Binding a nematode kinase at a greasy patch with a charged rim

The chemical problem at this site is to cover exposed hydrophobic side chains while accommodating the acids and bases around them. The target is serine/threonine-protein kinase 1 from Tylenchomorpha, possibly just one domain of it, and the binder is a 64-residue miniprotein. Nothing here is measured at the bench: structures and changes in binding all come from a model.

Target sequence: MQRLKKMTIGSIVSSTSGGPLKQQPQAVTTDGDGDKEKSPYDSYFFERNYKLGPELGRGGFGVVYSGFRIADREPVAIKYVARRNVTDWAQLRGKRVPLEIALLEQCSDCPGVIQLLDWYERNDGFLIVMERPSPYCDLFDYITVRGALDEAITRFFFKQIVETAIACAGRSVVHRDIKDENVIIDMKTGQLKLIDFGSGAFLKNDDYTDFEGGWRWMGN

Starting binder: MSDDSDEDSEDDLEEEELEEELKNAFKYFAKKFGLNSDSWWGIFEWFFSSTDIDFDFEEFFTES

The two are predicted to dock like this:
């Protein structure tokens, strides 16, 4: 019994360790040096950083998968959006991306908004990597199970939703589809998190101007 | 009465969009949570009295 476990795979791999090289970890990419042209947003790098897991849901927006970040095993959600389903676009770090990504980026420091972690471009669409609270429950399921909520719980939830909407507006972002299906609960902390900015917009969209930060809140 | 008015509303569109978003969210969750308008009047008055957002709560519930 013990010998079988010892002989599984380890001895085969050890035959390749005869070389003396060790510092390879940090020099791997820098040794290439000649080829630095790949966009860091190419989906090739998605597979190096994240492990894709089971589907969590799907709809007209696309598909959301469970997954984790390889480096630290942090739970993530990965949303695939087909290019043909993108209705509005924005510029982010010199790249044209679905507007939803730019809106999430703009709200990245709002505790009531799902955290954008990364995004990648494929030939046929985009991968959006976001935090995944564990455990979590969407607000629709929570209300469905509990039925009528008392006023104290309702006030606790609604206060957070309003504060989040105000915080987004302070960053010139509006969600436009706030409902229980678009809110999740971090079950460890009670923090509500707004998801799916696919219907959202930047405030003052009509004037599509070049603003290198020129559009600030002018609440003087 | 004093004239504590927001005369410097140079960007009415942003205030209107935020108010519309909050009005829609409030209407949605009031129906979803099953509370009547009297219960929501108390929640609305409690919460919005701590913000600078001016809602016409009674008009909001008499619309639909």
């Amino acid at each position: 019994m013990q010998r079988l476990k010892k002989m599984t795979i380890g001895s085969i791999v050890s035959s390749t360790s005869g070389g003396p090289l060790k510092q390879q970890p940090q020099a791997v990419t820098t040794d290439g040096d000649g080829d630095k042209e790949k966009s860091p947003y190419d989906s090739y790098f998605f597979e190096r950083n994240y492990k894709l897991g089971p589907e969590l849901g799907r709809g007209g927006f696309g598909v959301v998968y469970s997954g984790f970040r390889i480096a630290d095993r942090e739970p993530v959600a990965i949303k695939y959006v087909a290019r043909r389903n993108v209705t509005d676009w924005a510029q982010l770090r010199g790249k044209r991306v679905p507007l939803e990504i730019a809106l999430l980026e703009q709200c990245s420091d709002c505790p009531g908004v799902i955290q954008l972690l990364d995004w990648y471009e494929r030939n046929d669409g985009f991968l959006i990597v976001m935090e995944r609270p564990s455990p979590y429950c969407d607000l629709f399921d929570y209300i469905t199970v509990r039925g009528a909520l008392d006023e104290a719980i309702t006030r606790f939830f609604f206060k957070q939703i309003v504060e989040t909407a105000i915080a987004c507006a302070g960053r010139s972002v509006v969600h436009r589809d706030i409902k229980d299906e678009n809110v999740i609960i971090d079950m460890k902390t009670g923090q509500l998190k707004l998801i799916d900015f696919g219907s959202g917009a930047f405030l003052k969209n009509d004037d599509y101007t070049d603003f290198e930060g020129g559009w600030r809140w002018m609440g003087n | 009465m004093s004239d504590d008015s927001d005369e410097d509303s140079e960007d009415d569109l942003e205030e209107e969009e935020l108010e519309e978003e909050l009005k829609n969210a409030f209407k949605y969750f009031a129906k979803k949570f099953g509370l009547n308008s009297d219960s929501w009047w108390g929640i609305f008055e409690w919460f919005f009295s701590s913000t600078d957002i001016d809602f016409d709560f009674e008009e909001f519930f008499t619309e639909s």

The binder's two helices lay leucines and aromatic rings against the target's F158, V162 and their neighbours, while the first helix also offers polar groups to the target loop from V174 to D180. Each mutant is compared with the parent, the best design so far, and replacements always refer to the binder.

Mutant 1. E21R/L35W/F48E is predicted to diminish binding sharply. In the parent, E21 lies against the target's V174, H175 and I178 and hydrogen-bonds to the backbone of H175 and R176. Arginine probably cannot take over those bonds, though the other replacements, at positions that only graze the target, may contribute. The model cannot place this mutant reliably, so its new contacts are unknown.

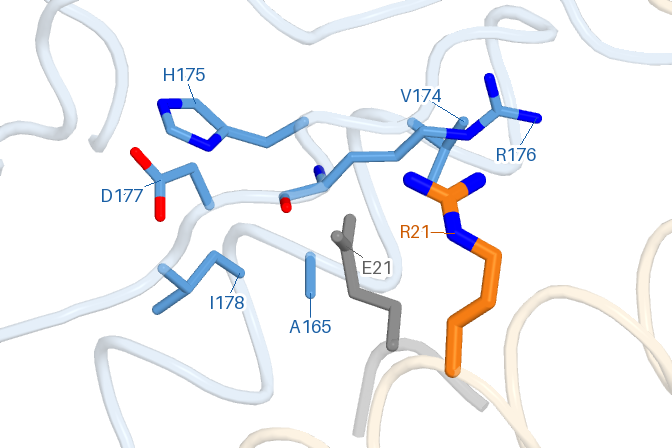
E21R on the parent's pose near the target's H175 and R176, with the old side chain gray, the new one orange and target residues blue. Dashes in these pictures mark polar contacts in a single prediction; the text goes by what most predictions agree on, which may be fewer bonds.

Mutant 2. With E17K/Y28E/K32R, predicted binding falls steeply and no dependable pose emerges. The parent's E17 forms a salt bridge with the target's R176, while Y28 and K32 both engage the target's D180. K32R keeps its charge, but the other two would set like charges together, a plausible source of the loss.

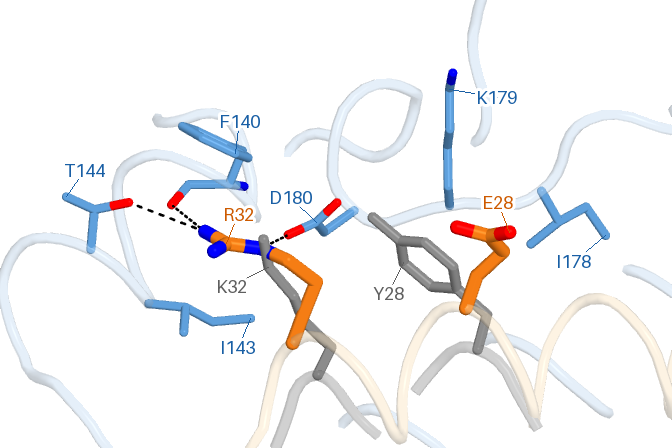
K32R and Y28E near the target's I143, K179 and D180.

Mutant 3. L18N/A25W/L35Q is also expected to diminish binding greatly, leaving the placement uncertain. L18 normally covers the target's I166 and A169, and A25 sits against I178. Asparagine would put a polar group on a greasy surface, and tryptophan may not fit where alanine does. The loop replacement's share is unknown.

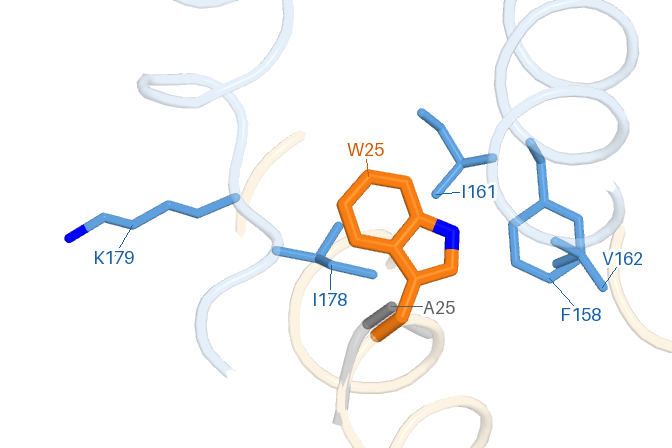
A25W beside the target's F158, I161 and I178.

Mutant 4. For E21L/F26I/I43Y, the prediction is diminished binding, again without a trustworthy structure. Leucine has no side-chain oxygens for E21's hydrogen bonds, and isoleucine removes the ring that rests on the target's F158. Either could matter, as could the added bulk at position 43 on the second helix.

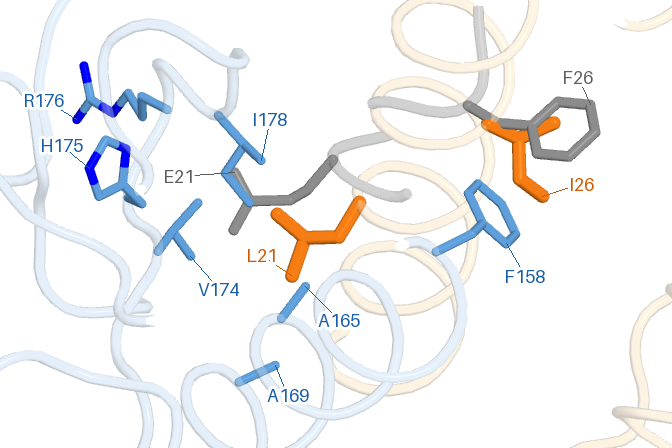
E21L and F26I with the target's F158, H175 and R176.

Mutant 5. E17D/E21D is predicted to diminish binding severely. Both charges survive, but each side chain is one carbon shorter, and the model finds no convincing pose. I infer that charge alone is insufficient: at least one glutamate needs its length to reach the target around H175 and R176.

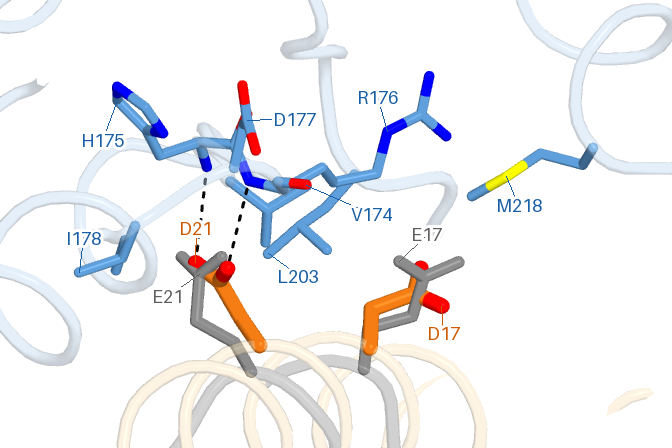
E21D and E17D near the target's H175, R176 and L203.

Mutant 6. L22S/W46D/F47L brings a large predicted loss of binding and no reliable complex. In the parent, L22 and F47 cover the target's V162, and both aromatic rings lie along K159. Shrinking all three probably strips away hydrophobic packing that an aspartate near that lysine cannot replace.

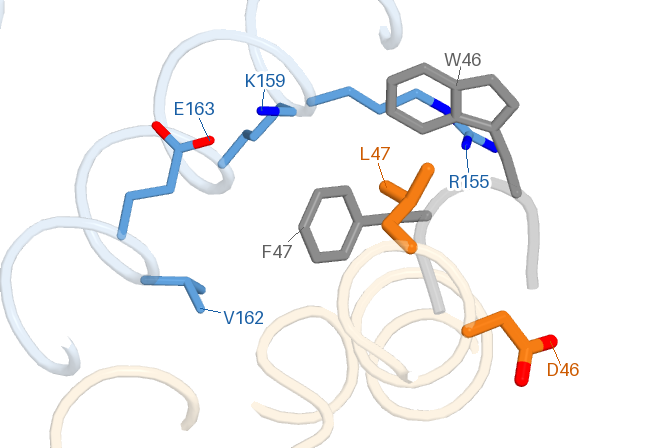
F47L and W46D beside the target's K159 and V162.

Mutant 7. E21R/Y28R/S39P should, by the model, diminish binding drastically, and its pose is unresolved. Besides giving up E21's backbone bonds, it removes the tyrosine that lies on the target's K179 and hydrogen-bonds to D180. Proline may also disturb the second helix, so the causes cannot be separated.

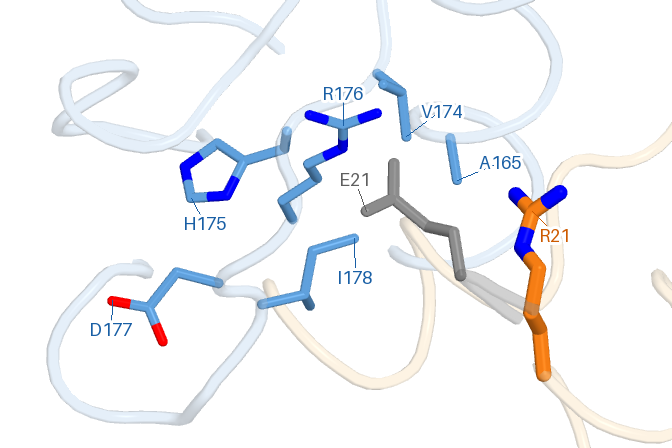
E21R laid onto the parent's pose near the target's H175, R176 and I178.

Mutant 8. E17F/E21D/F33I is predicted to diminish binding heavily, with no secure placement. Phenylalanine cannot keep E17's salt bridge to the target's R176, and position 21 is again shortened. Isoleucine may also fill less of the space that F33 occupies among the target's I143, L149 and T154.

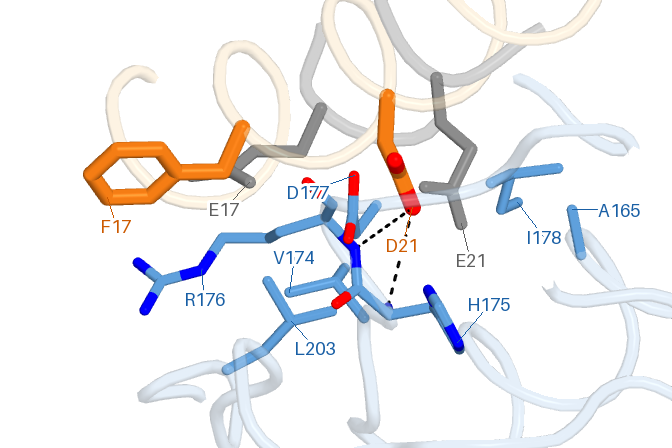
E21D and E17F near the target's H175, R176 and L203.

Mutant 9. L35M/D52G is predicted to boost binding and becomes the parent. Where L35 only brushes the target's T154, M35 settles against both E151 and T154, perhaps because a flexible, unbranched chain suits this edge. W46 gains the target's F158, while A25 loses its packing on I178 and K32 on I143. Position 52 makes no lasting contact either way, but an indirect effect of glycine remains possible.

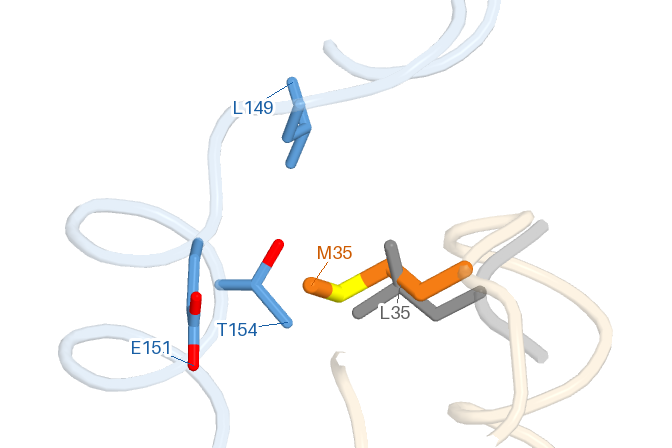
L35M beside the target's L149, E151 and T154.

Mutant 10. E14I/T51Y is expected to diminish binding. I14 adds the target's A169 to its L203 contact, and Y51, replacing a threonine that scarcely meets the target, covers V162 and I166 and hydrogen-bonds to E163. However, the binder shifts, and W46 leaves F158 and V162, even as L18 and A25 gain packing. That displacement may outweigh the gains.

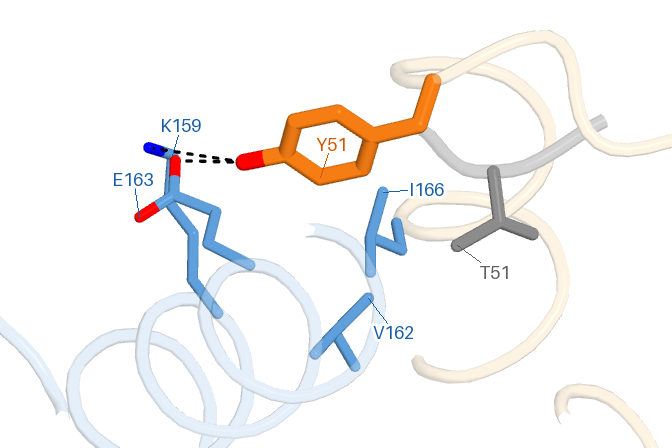
T51Y near the target's V162, E163 and I166, with the old binder laid onto the new pose.

Mutant 11. With E10Y/A25G, the model predicts much weaker binding and cannot settle on a pose. E10 has no persistent contact in this parent, and A25 only skims the target's F158 and I178, so lost contacts explain little. Glycine may destabilize the first helix.

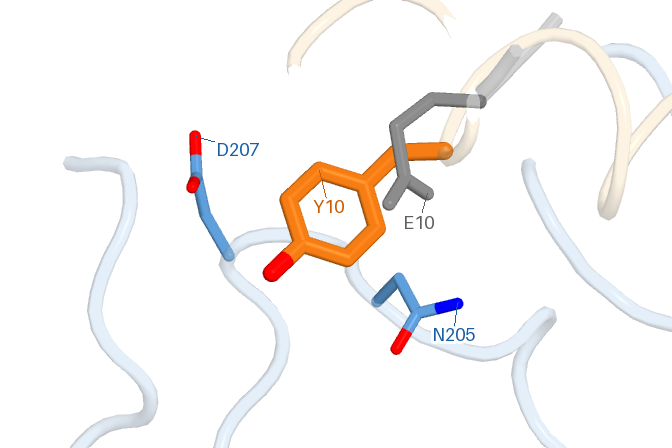
E10Y near the target's N205 and D207.

Mutant 12. E14S/F26P/Y28H is predicted to diminish binding profoundly, and no credible complex results. Proline removes the ring facing the target's F158 and probably kinks the first helix. The smaller residues at 14 and 28 may also weaken contacts with the target's L203 and D180, respectively.

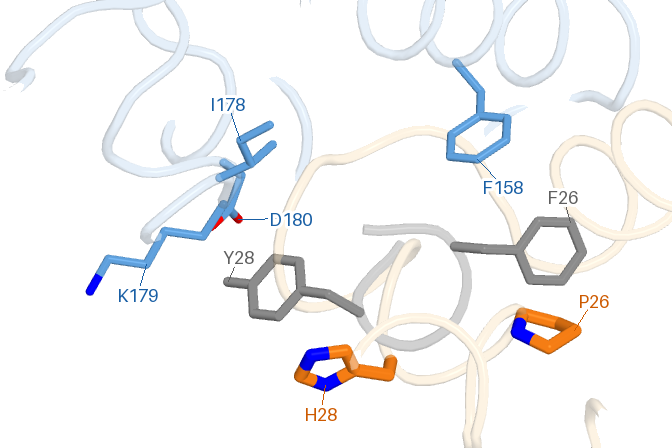
Y28H and F26P laid onto the parent's pose near the target's F158, K179 and D180.

Mutant 13. K32N/F33N/I43V lowers predicted binding. N32 gives up the salt bridge to the target's D180, and N33 keeps I143 but loses L149 and T154. V43 adds T154 to its R155 and F158 contacts, and L18 and A25 gain packing, while W40 leaves F158. The missing charge and ring are the likeliest costs.

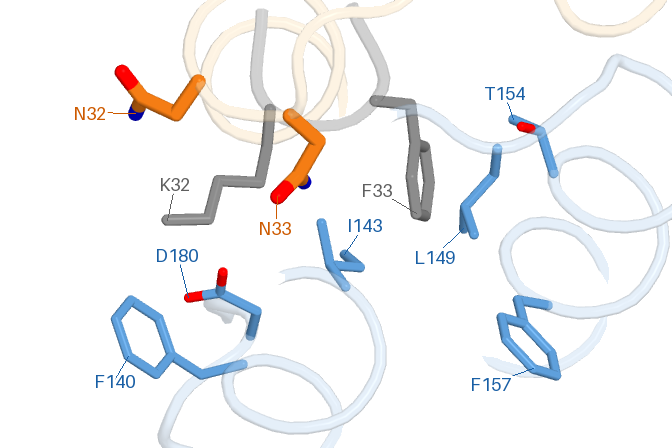
F33N and K32N with the target's I143, L149, T154 and D180.

Mutant 14. E21R/F33Y/I43Y is predicted to diminish binding dramatically, leaving no pose to trust. Once more, E21's hydrogen-bonding group is gone. In addition, Y33 would bring a hydroxyl into largely hydrophobic surroundings, and Y43 might crowd the target's R155 and F158.

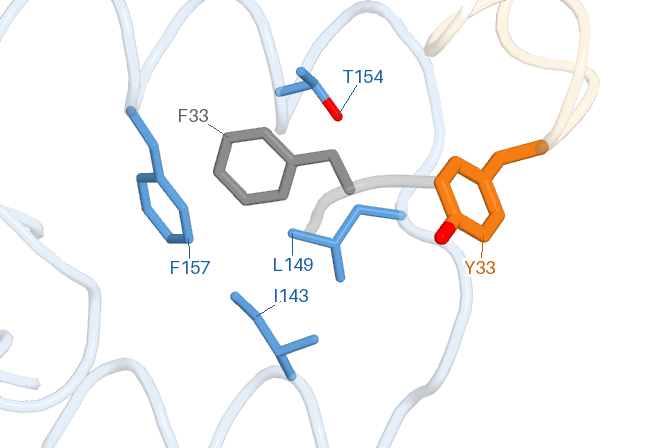
F33Y laid onto the parent's pose among the target's I143, L149, T154 and F157.

Mutant 15. For D3Y/K32R/S50K, the model predicts a boost in binding, and we carry all three forward. R32 keeps the salt bridge to the target's D180, lies against F140 and I143, and hydrogen-bonds to T144 and the backbone of F140. Arginine's broad head plausibly joins partners that lysine cannot, suggesting that mutant 2 suffers from its other replacements. K50 reaches the target's I166, unlike the serine, and F33 gains F157. Position 3 stays out of the interface.

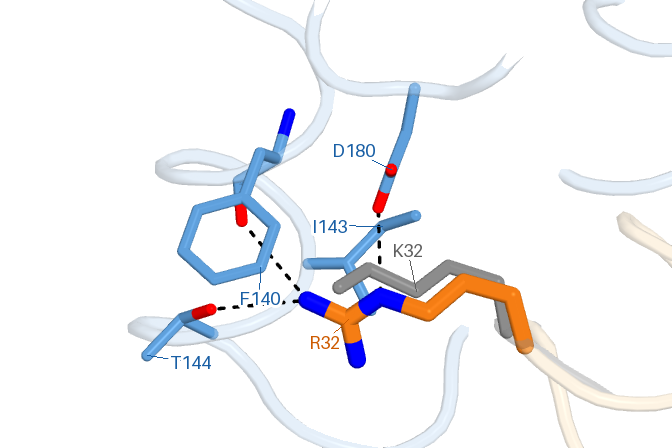
K32R near the target's F140, T144 and D180, with the old binder laid onto the new pose.

Mutant 16. E10D/R32E is predicted to diminish binding. E32 finds a salt bridge with the target's R3, but abandons the arginine's network and puts negative charge beside D180. Elsewhere, F33 gains the target's L139 and L22 loses I166. Since position 10 has no stable contact in either form, the charge reversal is the likelier cause.

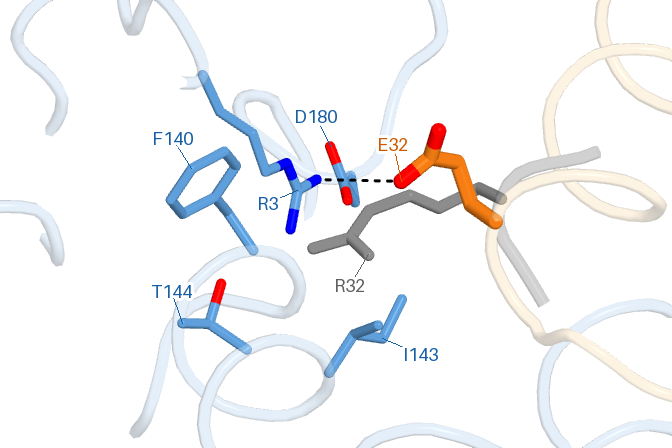
R32E with the target's R3, T144 and D180.

Mutant 17. E14I/S39V/I53V is expected to boost binding and replaces the parent. I14 meets the target's L203 and K204, V39 meets E151, and V53 makes no lasting contact, all as their predecessors do. F33 gains the target's L139 and E17 loses V174, so contacts alone hardly explain the improvement. Greasier surfaces at 14 and 39 may help, and E14I's presence here points toward T51Y as the trouble in mutant 10.

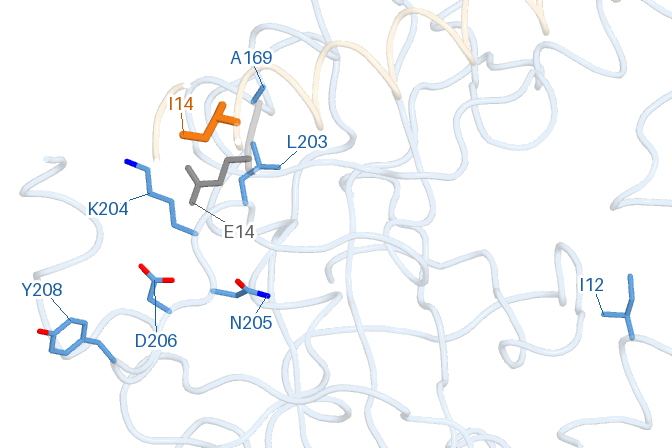
E14I beside the target's A169, L203 and K204.

Mutant 17 is the best design overall, carrying D3Y/E14I/K32R/L35M/S39V/S50K/D52G/I53V. Its interface is modelled with confidence, and it is predicted to bind far better than the starting design.

Final binder: MSYDSDEDSEDDLIEEELEEELKNAFKYFAKRFGMNSDVWWGIFEWFFSKTGVDFDFEEFFTES

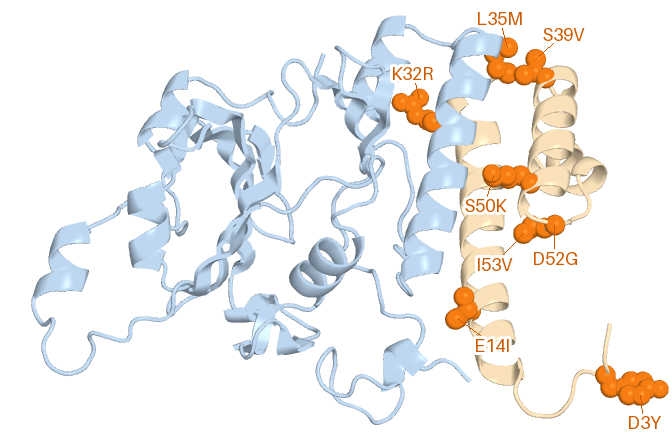
The final complex, with the target pale blue, the binder pale orange and side chains that differ from the start as orange spheres.

So what does this target want? The predictions favor a hydrophobic centre, with the binder's L18, L22, F26, F29, F33, W40, I43, W46 and F47 covering the surface around the target's F158 and V162. Along the polar loop, they favor full-length glutamates at 17 and 21, for the target's R176 and the nearby backbone, and tyrosine at 28 and arginine at 32, for D180. At the edges, M35, I14, V39 and K50 accompany predicted gains, though none is tested alone.

The predictions argue against shortening or replacing those glutamates, putting acids beside the target's D180, trading central hydrophobic residues for polar ones, and introducing proline or glycine within the helices. They also caution against added bulk that wins contacts at the rim while moving the rest of the binder.